# Substitutions in a nanobody against an excisionase-family protein

The target is a DNA binding domain-containing protein of the excisionase family from Desulfovibrionaceae, and the starting design is a 120-residue nanobody.

Target sequence: MSDTSKQPRLLTVREVADTLRVHRRTAYRLITRGDIKAIKIGTQWRVLEEALLDFIASGWKDAAHRPKPEKGPRQLRLPLDEE

Starting design: QVQLVESGGGLVQAGGSLRLSCAASGSFNSLLSMGWYRQAPGKQRELVAAILFNYKTIYGDFVKGRFTISRGNAKNTVYLQMNSLSVEDTAVYYCAAYVLDRNGDAKFYWGQGTQVTVSS

Here is the predicted structure of the unmutated complex.
């Protein structure tokens, strides 16, 4: 049988914030914007732990396919002549 | 602004080991994870390893157990222990930090890179 003895754990907004080490407001925003996959049970948001890990892991995979960035801070900038 | 300071690169014989280190500093709301990419001449940049907030690690397929990423005792520091190096591991290795700003937007910051050269 599978050794995934742990059932998928559902995290509250507070638990997401604690895990990411961000303010609750930020975690709430990530969830409501859809950046982290979540479900709403009644009035409460719940996030699968794996969805949280996927949010971060996908960032690393995306960055691997981008051209070598300039040194220093790297941000997406859309203004015409900045960068 | 996030600054990444890399060290530990250099020349090593095949079969040897190197340990890279990287420290992140600067102003950011949350450091979600740190990790390493590499790029050899004429090749695409590829993920080497990353360590997530819960100490879970991910590795590129080519690592095959030879490299280990770990967190250092110093704040916001990671190491990459590279063992059983071969000529194919020759590349510039870049430290990267995945951070979350106040709006919840994720941003990557990159170091200048450190050269690793493996000779046969």
């Amino acid at each position: 049988m599978s050794d995934t003895s742990k059932q998928p754990r559902l995290l509250t907004v507070r638990e997401v914030a604690d895990t990411l080490r961000v303010h609750r407001r930020t975690a709430y925003r990530l969830i409501t914007r859809g950046d982290i996959k979540a479900i709403k049970i009644g009035t409460q948001w719940r996030v699968l732990e794996e969805a949280l890990l996927d949010f971060i892991a996908s960032g690393w995979k995306d960055a691997a396919h981008r051209p070598k960035p300039e040194k220093g801070p790297r941000q997406l900038r859309l203004p015409l002549d900045e960068e | 602004q996030v600054q990444l300071v890399e060290s530990g690169g250099g020349l090593v014989q095949a079969g040897g080991s190197l340990r890279l280190s990287c420290a992140a500093s600067g102003s950011f709301n949350s450091l979600l994870s740190m990790g390493w990419y590499r790029q050899a001449p004429g090749k695409q940049r590829e993920l080497v390893a990353a360590i997530l907030f819960n100490y879970k690690t991910i590795y590129g397929d080519f690592v095959k157990g030879r490299f280990t990423i770990s967190r250092g005792n110093a704040k916001n520091t990671v190491y990459l222990q590279m063992n059983s190096l071969s000529v194919e591991d020759t590349a510039v290795y870049y430290c990267a930090a995945y951070v979350l700003d106040r709006n919840g937007d994720a941003k990557f910051y990159w170091g200048q890179g450190t050269q690793v050269t493996v000779s046969s």

Residues are numbered sequentially along each chain, not by an antibody scheme. All structures and outcomes here are computed predictions, and none has been tested experimentally.

The nanobody sits against a mostly helical surface, using its three complementarity-determining regions (CDRs) and part of its framework. Its Ser33, Tyr37, Ala50, Ala96, Tyr98 and Phe108 surround target Trp60, while its Leu32, Leu52 and Phe53 cover a nonpolar patch around target Leu20 and Ile56. Binder Asp105 forms a salt bridge with target Arg33.

Each trial makes a substitution in the template, the best design so far, and is judged against it.

## Trial 1: F53Y

In the F53Y variant, the predicted interaction with the target is preserved. In CDR2, Phe53 lies against target Thr19, Leu20, Leu52, Leu53 and Ile56. The more polar tyrosine keeps only Thr19, and binder Leu100 leaves target Leu30. These losses do not explain the even result. The template keeps phenylalanine.

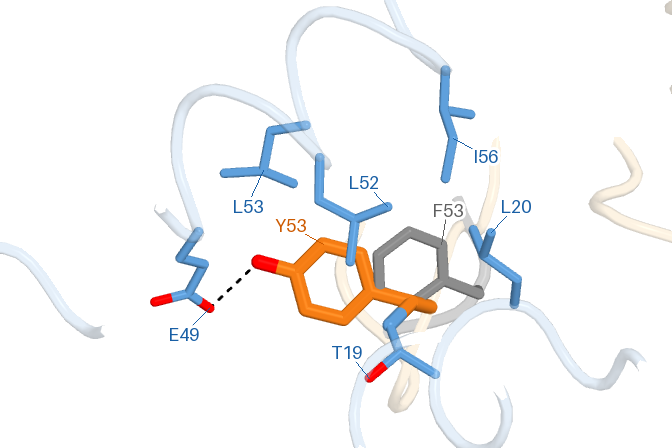
F53Y, with the old side chain in gray, the new one in orange, and target Thr19, Leu20, Glu49, Leu52, Leu53 and Ile56 in blue. Throughout, dashed lines are the polar contacts of just the one model drawn; the text counts only contacts that most of the models share.

## Trial 2: A96S

With A96S, the nanobody is predicted to bind about as tightly as the template. Ala96, at the start of CDR3, touches target Trp60, and serine does likewise. The added hydroxyl apparently fits but finds no hydrogen-bond partner on the target. Alanine stays.

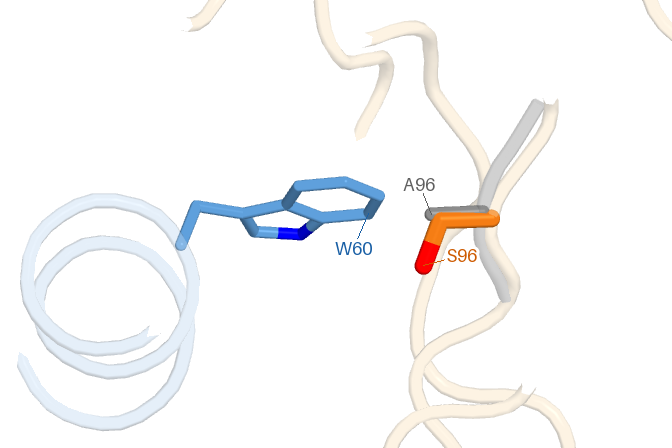
A96S beside target Trp60.

## Trial 3: G35V

In this binder, G35V reduces predicted binding. Gly35 of CDR1 only grazes target Trp60. The valine variant cannot be placed on the target with confidence, so its contacts are unknown. One possibility is that a branched side chain crowds the space beside the tryptophan. The template retains glycine.

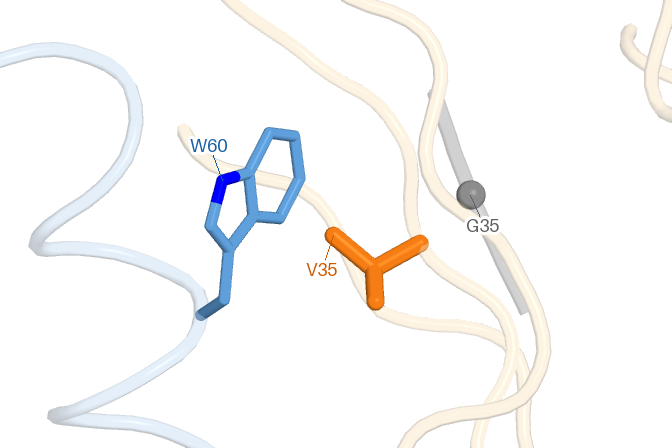
G35V shown with target Trp60.

## Trial 4: D105E

In the D105E variant, modelled binding is about as strong as in the template. Glutamate is one methylene longer than aspartate and maintains the salt bridge from CDR3 to target Arg33, suggesting that either reach serves. Binder Lys56 also replaces Phe53 against target Leu53. The substitution is not kept.

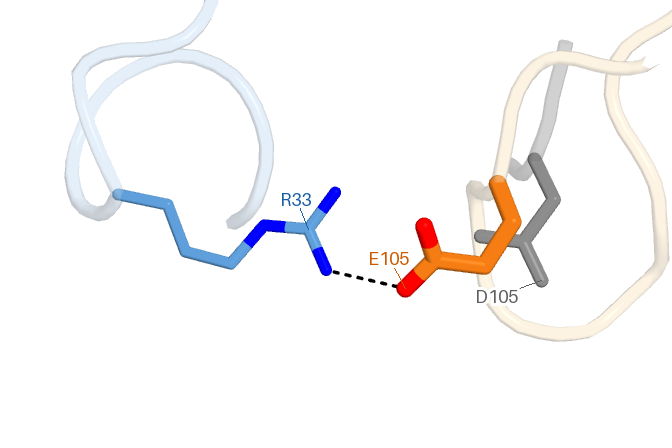
D105E with target Arg33.

## Trial 5: N103D

If N103D is introduced, the prediction is essentially no change in binding. Asn103 in CDR3 has only marginal contact with target Arg29 and Arg33. Aspartate hydrogen-bonds to Arg29 through its backbone, but its new charge yields no salt bridge. The template is unchanged.

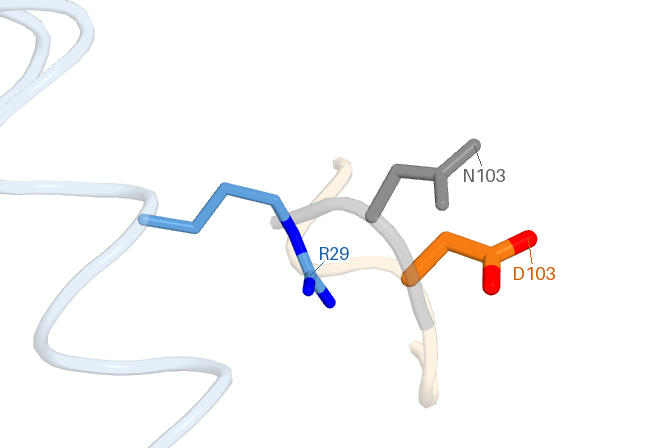
N103D with target Arg29.

## Trial 6: S30T

The S30T substitution preserves the computed interaction. Ser30 in CDR1 hydrogen-bonds to the backbone of target Leu20. Threonine keeps that bond, adds one to the backbone of target Arg21 and rests against Leu20.

Elsewhere, binder Leu47 and Leu100 gain contacts while Leu32, Arg45 and Phe53 lose some, so gains and losses may cancel. Serine remains.

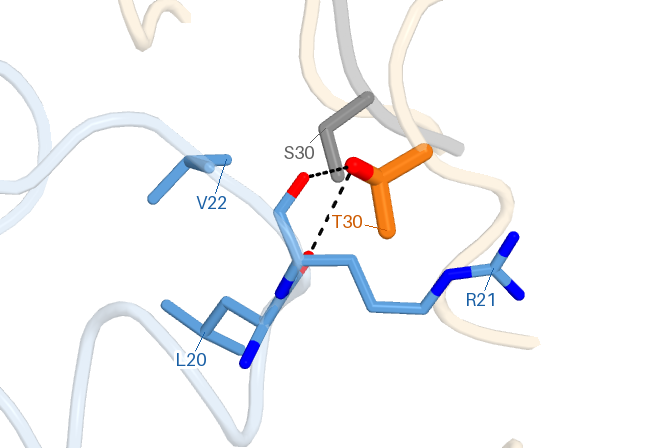
S30T alongside target Leu20, Arg21 and Val22.

## Trial 7: Y98M

With Y98M, the nanobody is predicted to bind far more tightly. At this CDR3 position, tyrosine and methionine both contact target Ile56, Gly59 and Trp60, but the pose shifts. Binder Leu47 reaches Trp60, and the backbone of binder Leu31 hydrogen-bonds to target Arg21.

There are apparent costs. Binder Ser30 and Gly104 lose hydrogen bonds, binder Leu100 leaves target Leu30, and binder Arg45 approaches the like charge of target Lys68. A plausible reading is that slender, flexible methionine fits this nonpolar surface better than a rigid ring, although the contacts alone do not explain so large a gain. The Y98M variant becomes the template.

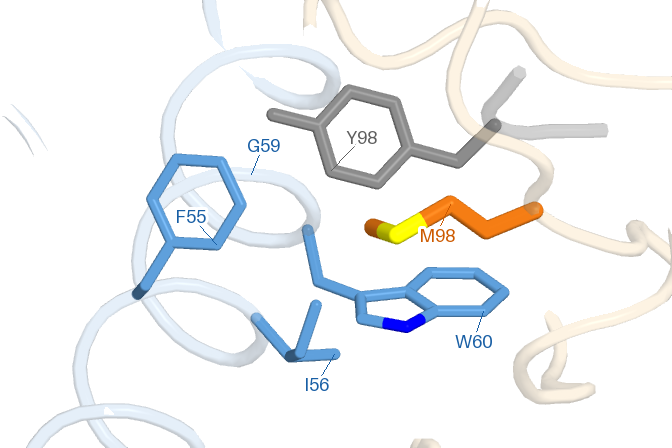
Y98M among target Phe55, Ile56, Gly59 and Trp60.

## Trial 8: R102D

In the R102D variant, predicted binding is about as strong as in the template. Arg102 in CDR3 hydrogen-bonds to target Thr26 and Arg29 through its backbone, as does aspartate, which may explain why charge reversal matters little. Binder Arg45 moves away from target Lys68, and binder Tyr109 loses contact with target Leu78. Arginine stays.

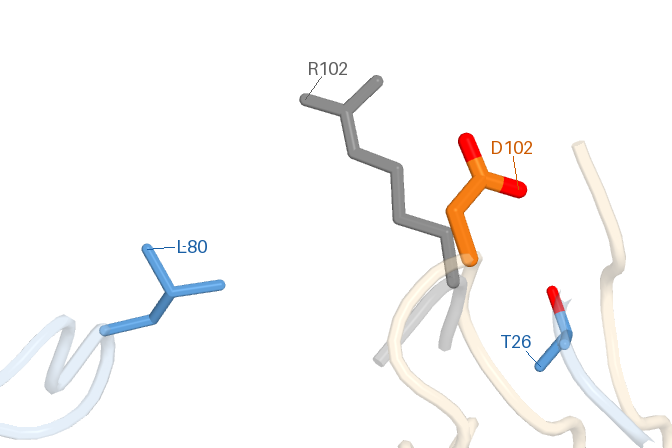
R102D with target Thr26 and Leu80.

## Trial 9: A106Q

Introducing A106Q leaves expected binding much the same. Ala106 in CDR3 has no consistent target partner, whereas glutamine reaches target Phe55, lying against it and hydrogen-bonding to its backbone. Binder Phe108 gains target Gly59, while binder Arg45 and Tyr109 part from target Lys68 and Leu78, respectively. The new contacts bring no net advantage, and the substitution is set aside.

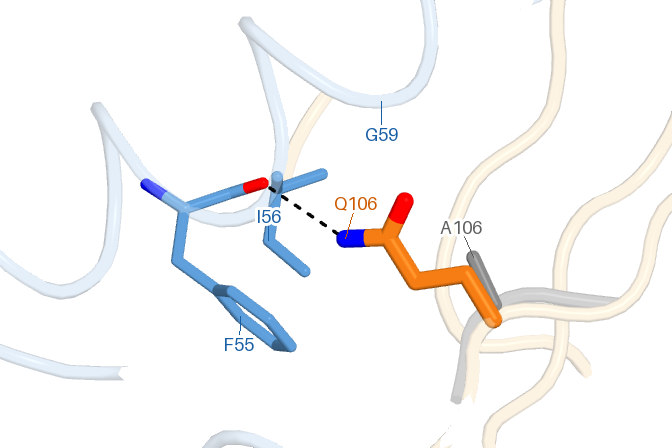
A106Q near target Phe55, Ile56 and Gly59.

## Trial 10: L32V

If L32V is introduced, predicted binding improves. Leu32 in CDR1 contacts target Leu20 and Ile56, and the shorter valine keeps both. Binder Tyr94 gains contact with target Lys68, while binder Leu31 loses its backbone hydrogen bond to target Arg21 and binder Tyr109 leaves target Leu78.

The compact, beta-branched side chain may fit the same patch with less strain, though the contacts do not establish this. L32V joins Y98M in the template.

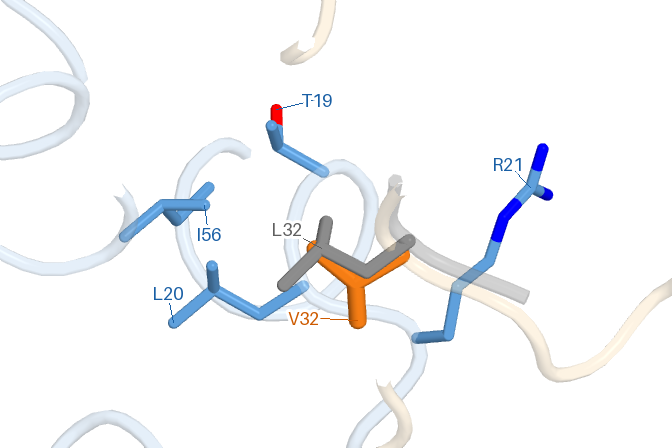
L32V with target Thr19, Leu20, Arg21 and Ile56.

## Trial 11: R102D

When R102D is made in the template carrying Val32, the modelled interaction is preserved. The backbone hydrogen bonds to target Thr26 and Arg29 again survive, although binder Tyr94 loses target Lys68. Similar results in two backgrounds suggest that this position acts mainly through its backbone. The substitution is not carried forward.

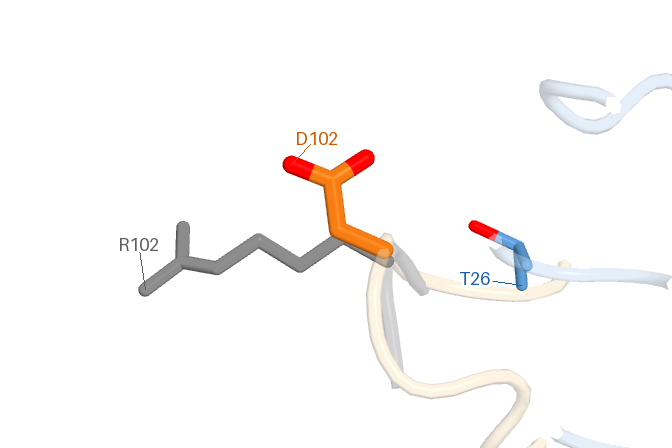
R102D beside target Thr26.

## Trial 12: K56N

With K56N, the nanobody is expected to bind much like the template. Lys56 in CDR2 leans on target Leu53, a contact that requires no charge. Asparagine maintains it, and binder Leu52 picks up target Ala57. The template keeps lysine.

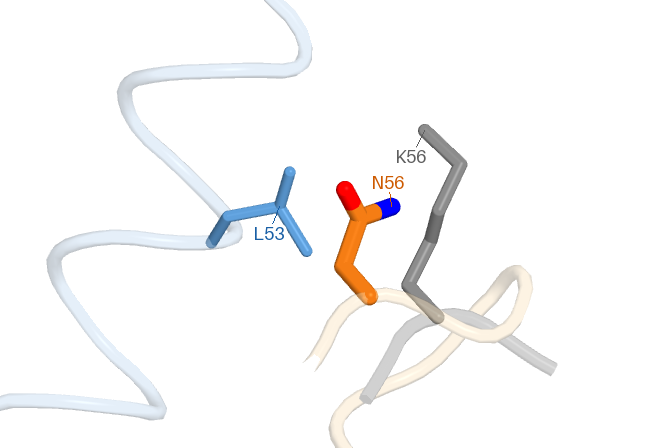
K56N beside target Leu53.

## Trial 13: S33G

In this binder, S33G sharply reduces predicted binding. Ser33 in CDR1 both hydrogen-bonds to target Trp60 and fits against it. Glycine, lacking a side chain, scarcely reaches the tryptophan.

The pose shifts, separating binder Val32 from target Leu20, binder Leu52 from target Leu53, and binder Phe53 from target Glu49. The small polar serine therefore seems to help hold both CDR1 and CDR2 in register, and it stays in the template.

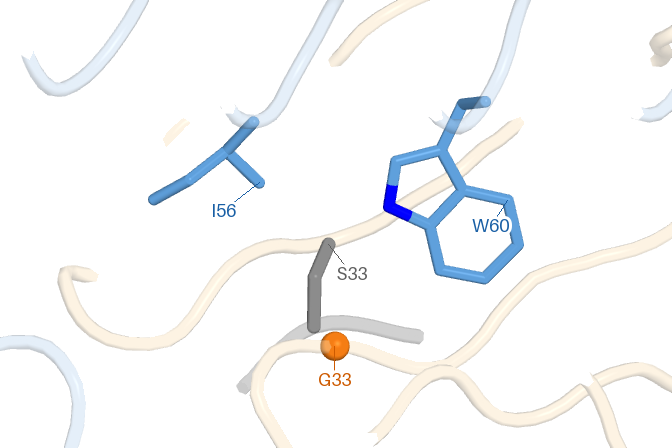
S33G with target Ile56 and Trp60.

## Trial 14: F108M

In the F108M variant, computed binding is weaker than in the template. Phe108 in CDR3 contacts target Trp60 and Ala63. Methionine reaches both, but binder Ile58 loses its contact with Trp60. A flat aromatic ring may support the tryptophan better here than a flexible chain, so the benefit of methionine at binder position 98 does not generalize. Phenylalanine is retained.

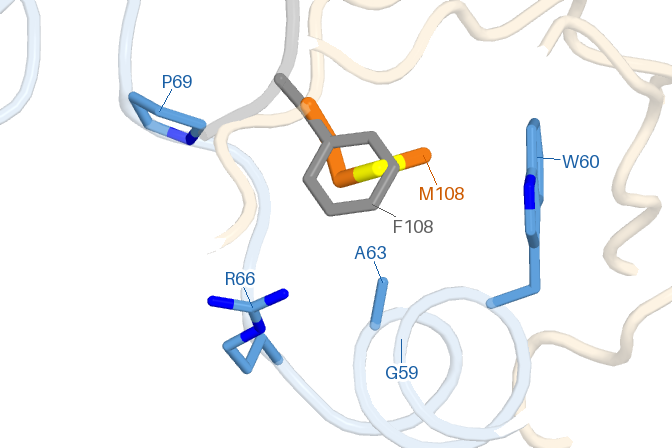
F108M among target Gly59, Trp60, Ala63, Arg66 and Pro69.

## Trial 15: F53Y

If F53Y is introduced into the current template, little change in binding is predicted. Binder Phe53 now contacts target Thr19, Glu49, Leu52, Leu53 and Ile56. Tyrosine keeps all but Leu52 and adds a hydrogen bond to Glu49, perhaps trading nonpolar contact for a polar one of similar worth. The template is unchanged.

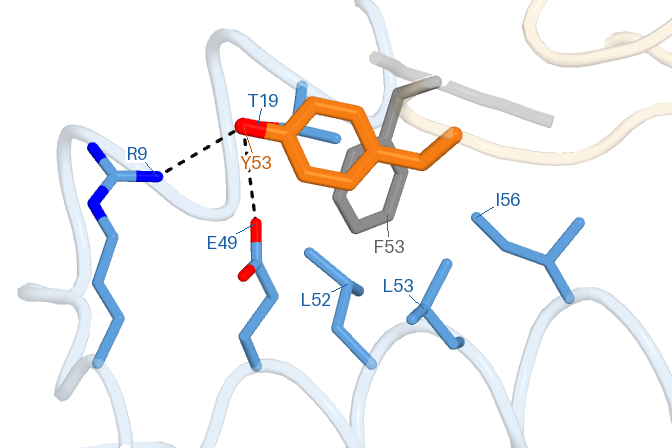
F53Y with target Arg9, Thr19, Glu49, Leu52, Leu53 and Ile56.

## Trial 16: G35Q

In the G35Q variant, the predicted interaction is greatly weakened. Glutamine presses against target Trp60, which glycine hardly meets, and the pose shifts. Binder Leu31 and Phe53 gain contacts with target Arg21, but Phe53 loses target Thr19 and Glu49, and binder Leu52 loses target Leu53.

Together with G35V, this suggests that the tryptophan needs the room glycine leaves. Gly35 stays.

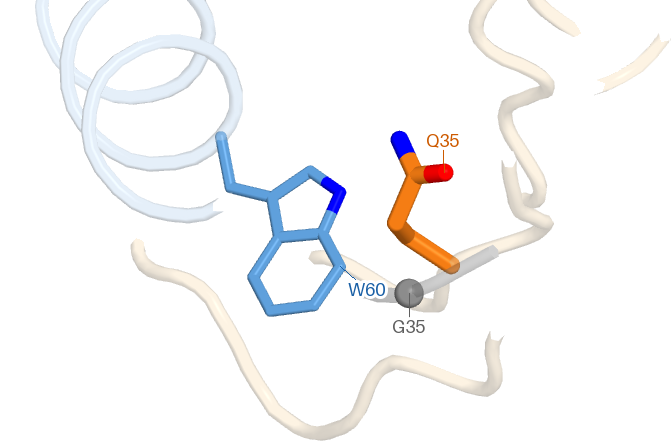
G35Q beside target Trp60.

## Trial 17: L31E

With L31E, the nanobody is predicted to bind far more loosely. Leu31 in CDR1 only brushes target Arg21, whereas glutamate forms a salt bridge with it. The pose shifts and binder Phe53 gains target Leu20 and Arg21, but binder Val32 loses both target Leu20 and Ile56, and binder Leu52 loses target Leu53.

The charge pair appears to draw CDR1 away from more valuable nonpolar packing. The template keeps leucine.

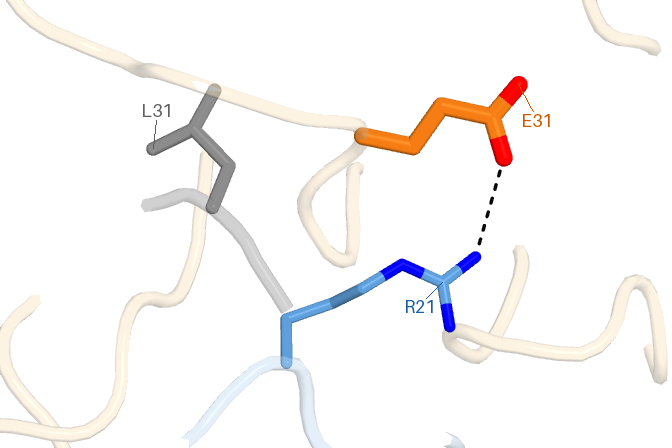
L31E with target Arg21, the old binder laid onto the new pose.

## The resulting design

The best design overall carries L32V and Y98M. Its predicted binding is far better than that of the starting design, and its interface is modelled with confidence.

Final sequence: QVQLVESGGGLVQAGGSLRLSCAASGSFNSLVSMGWYRQAPGKQRELVAAILFNYKTIYGDFVKGRFTISRGNAKNTVYLQMNSLSVEDTAVYYCAAMVLDRNGDAKFYWGQGTQVTVSS

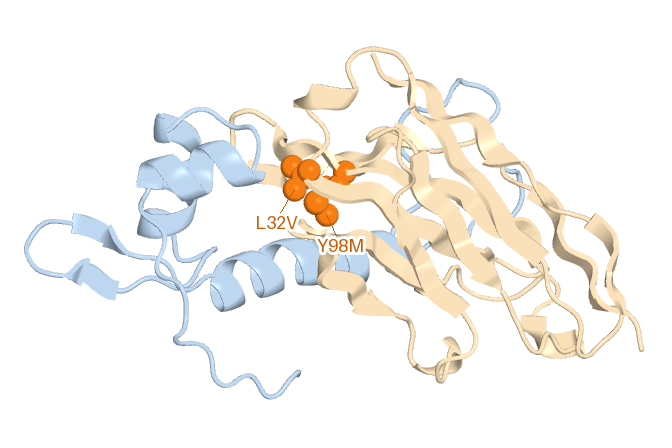
The whole final complex, with the target in pale blue, the binder in pale orange, and the side chains changed by L32V and Y98M as orange spheres.

## What this target wants from a binder

The predictions favor a fitted pocket for target Trp60. On the binder, this means flexible, nonpolar methionine at 98, hydrogen-bonding serine at 33, aromatic phenylalanine at 108 and glycine at 35 to leave room. Either alanine or serine serves at 96. Binder Tyr37, Leu47, Ala50 and Ile58 complete the pocket, although no trial varies them.

They also favor nonpolar cover for target Leu20, Leu53 and Ile56. Valine is preferred to leucine at binder position 32, alongside binder Leu52 and either phenylalanine or tyrosine at 53. The polar contacts of CDR3 appear more tolerant: either acidic residue at 105 pairs with target Arg33, and position 102 accepts a charge reversal.

The predictions argue against adding bulk at binder position 35, removing the side chain at 33, exchanging the ring at 108 for methionine, or placing glutamate at 31. Extra hydrogen bonds at 30, 53, 103 and 106 bring no clear gain, so a new contact is best judged by what happens to the packing around target Trp60 and Ile56.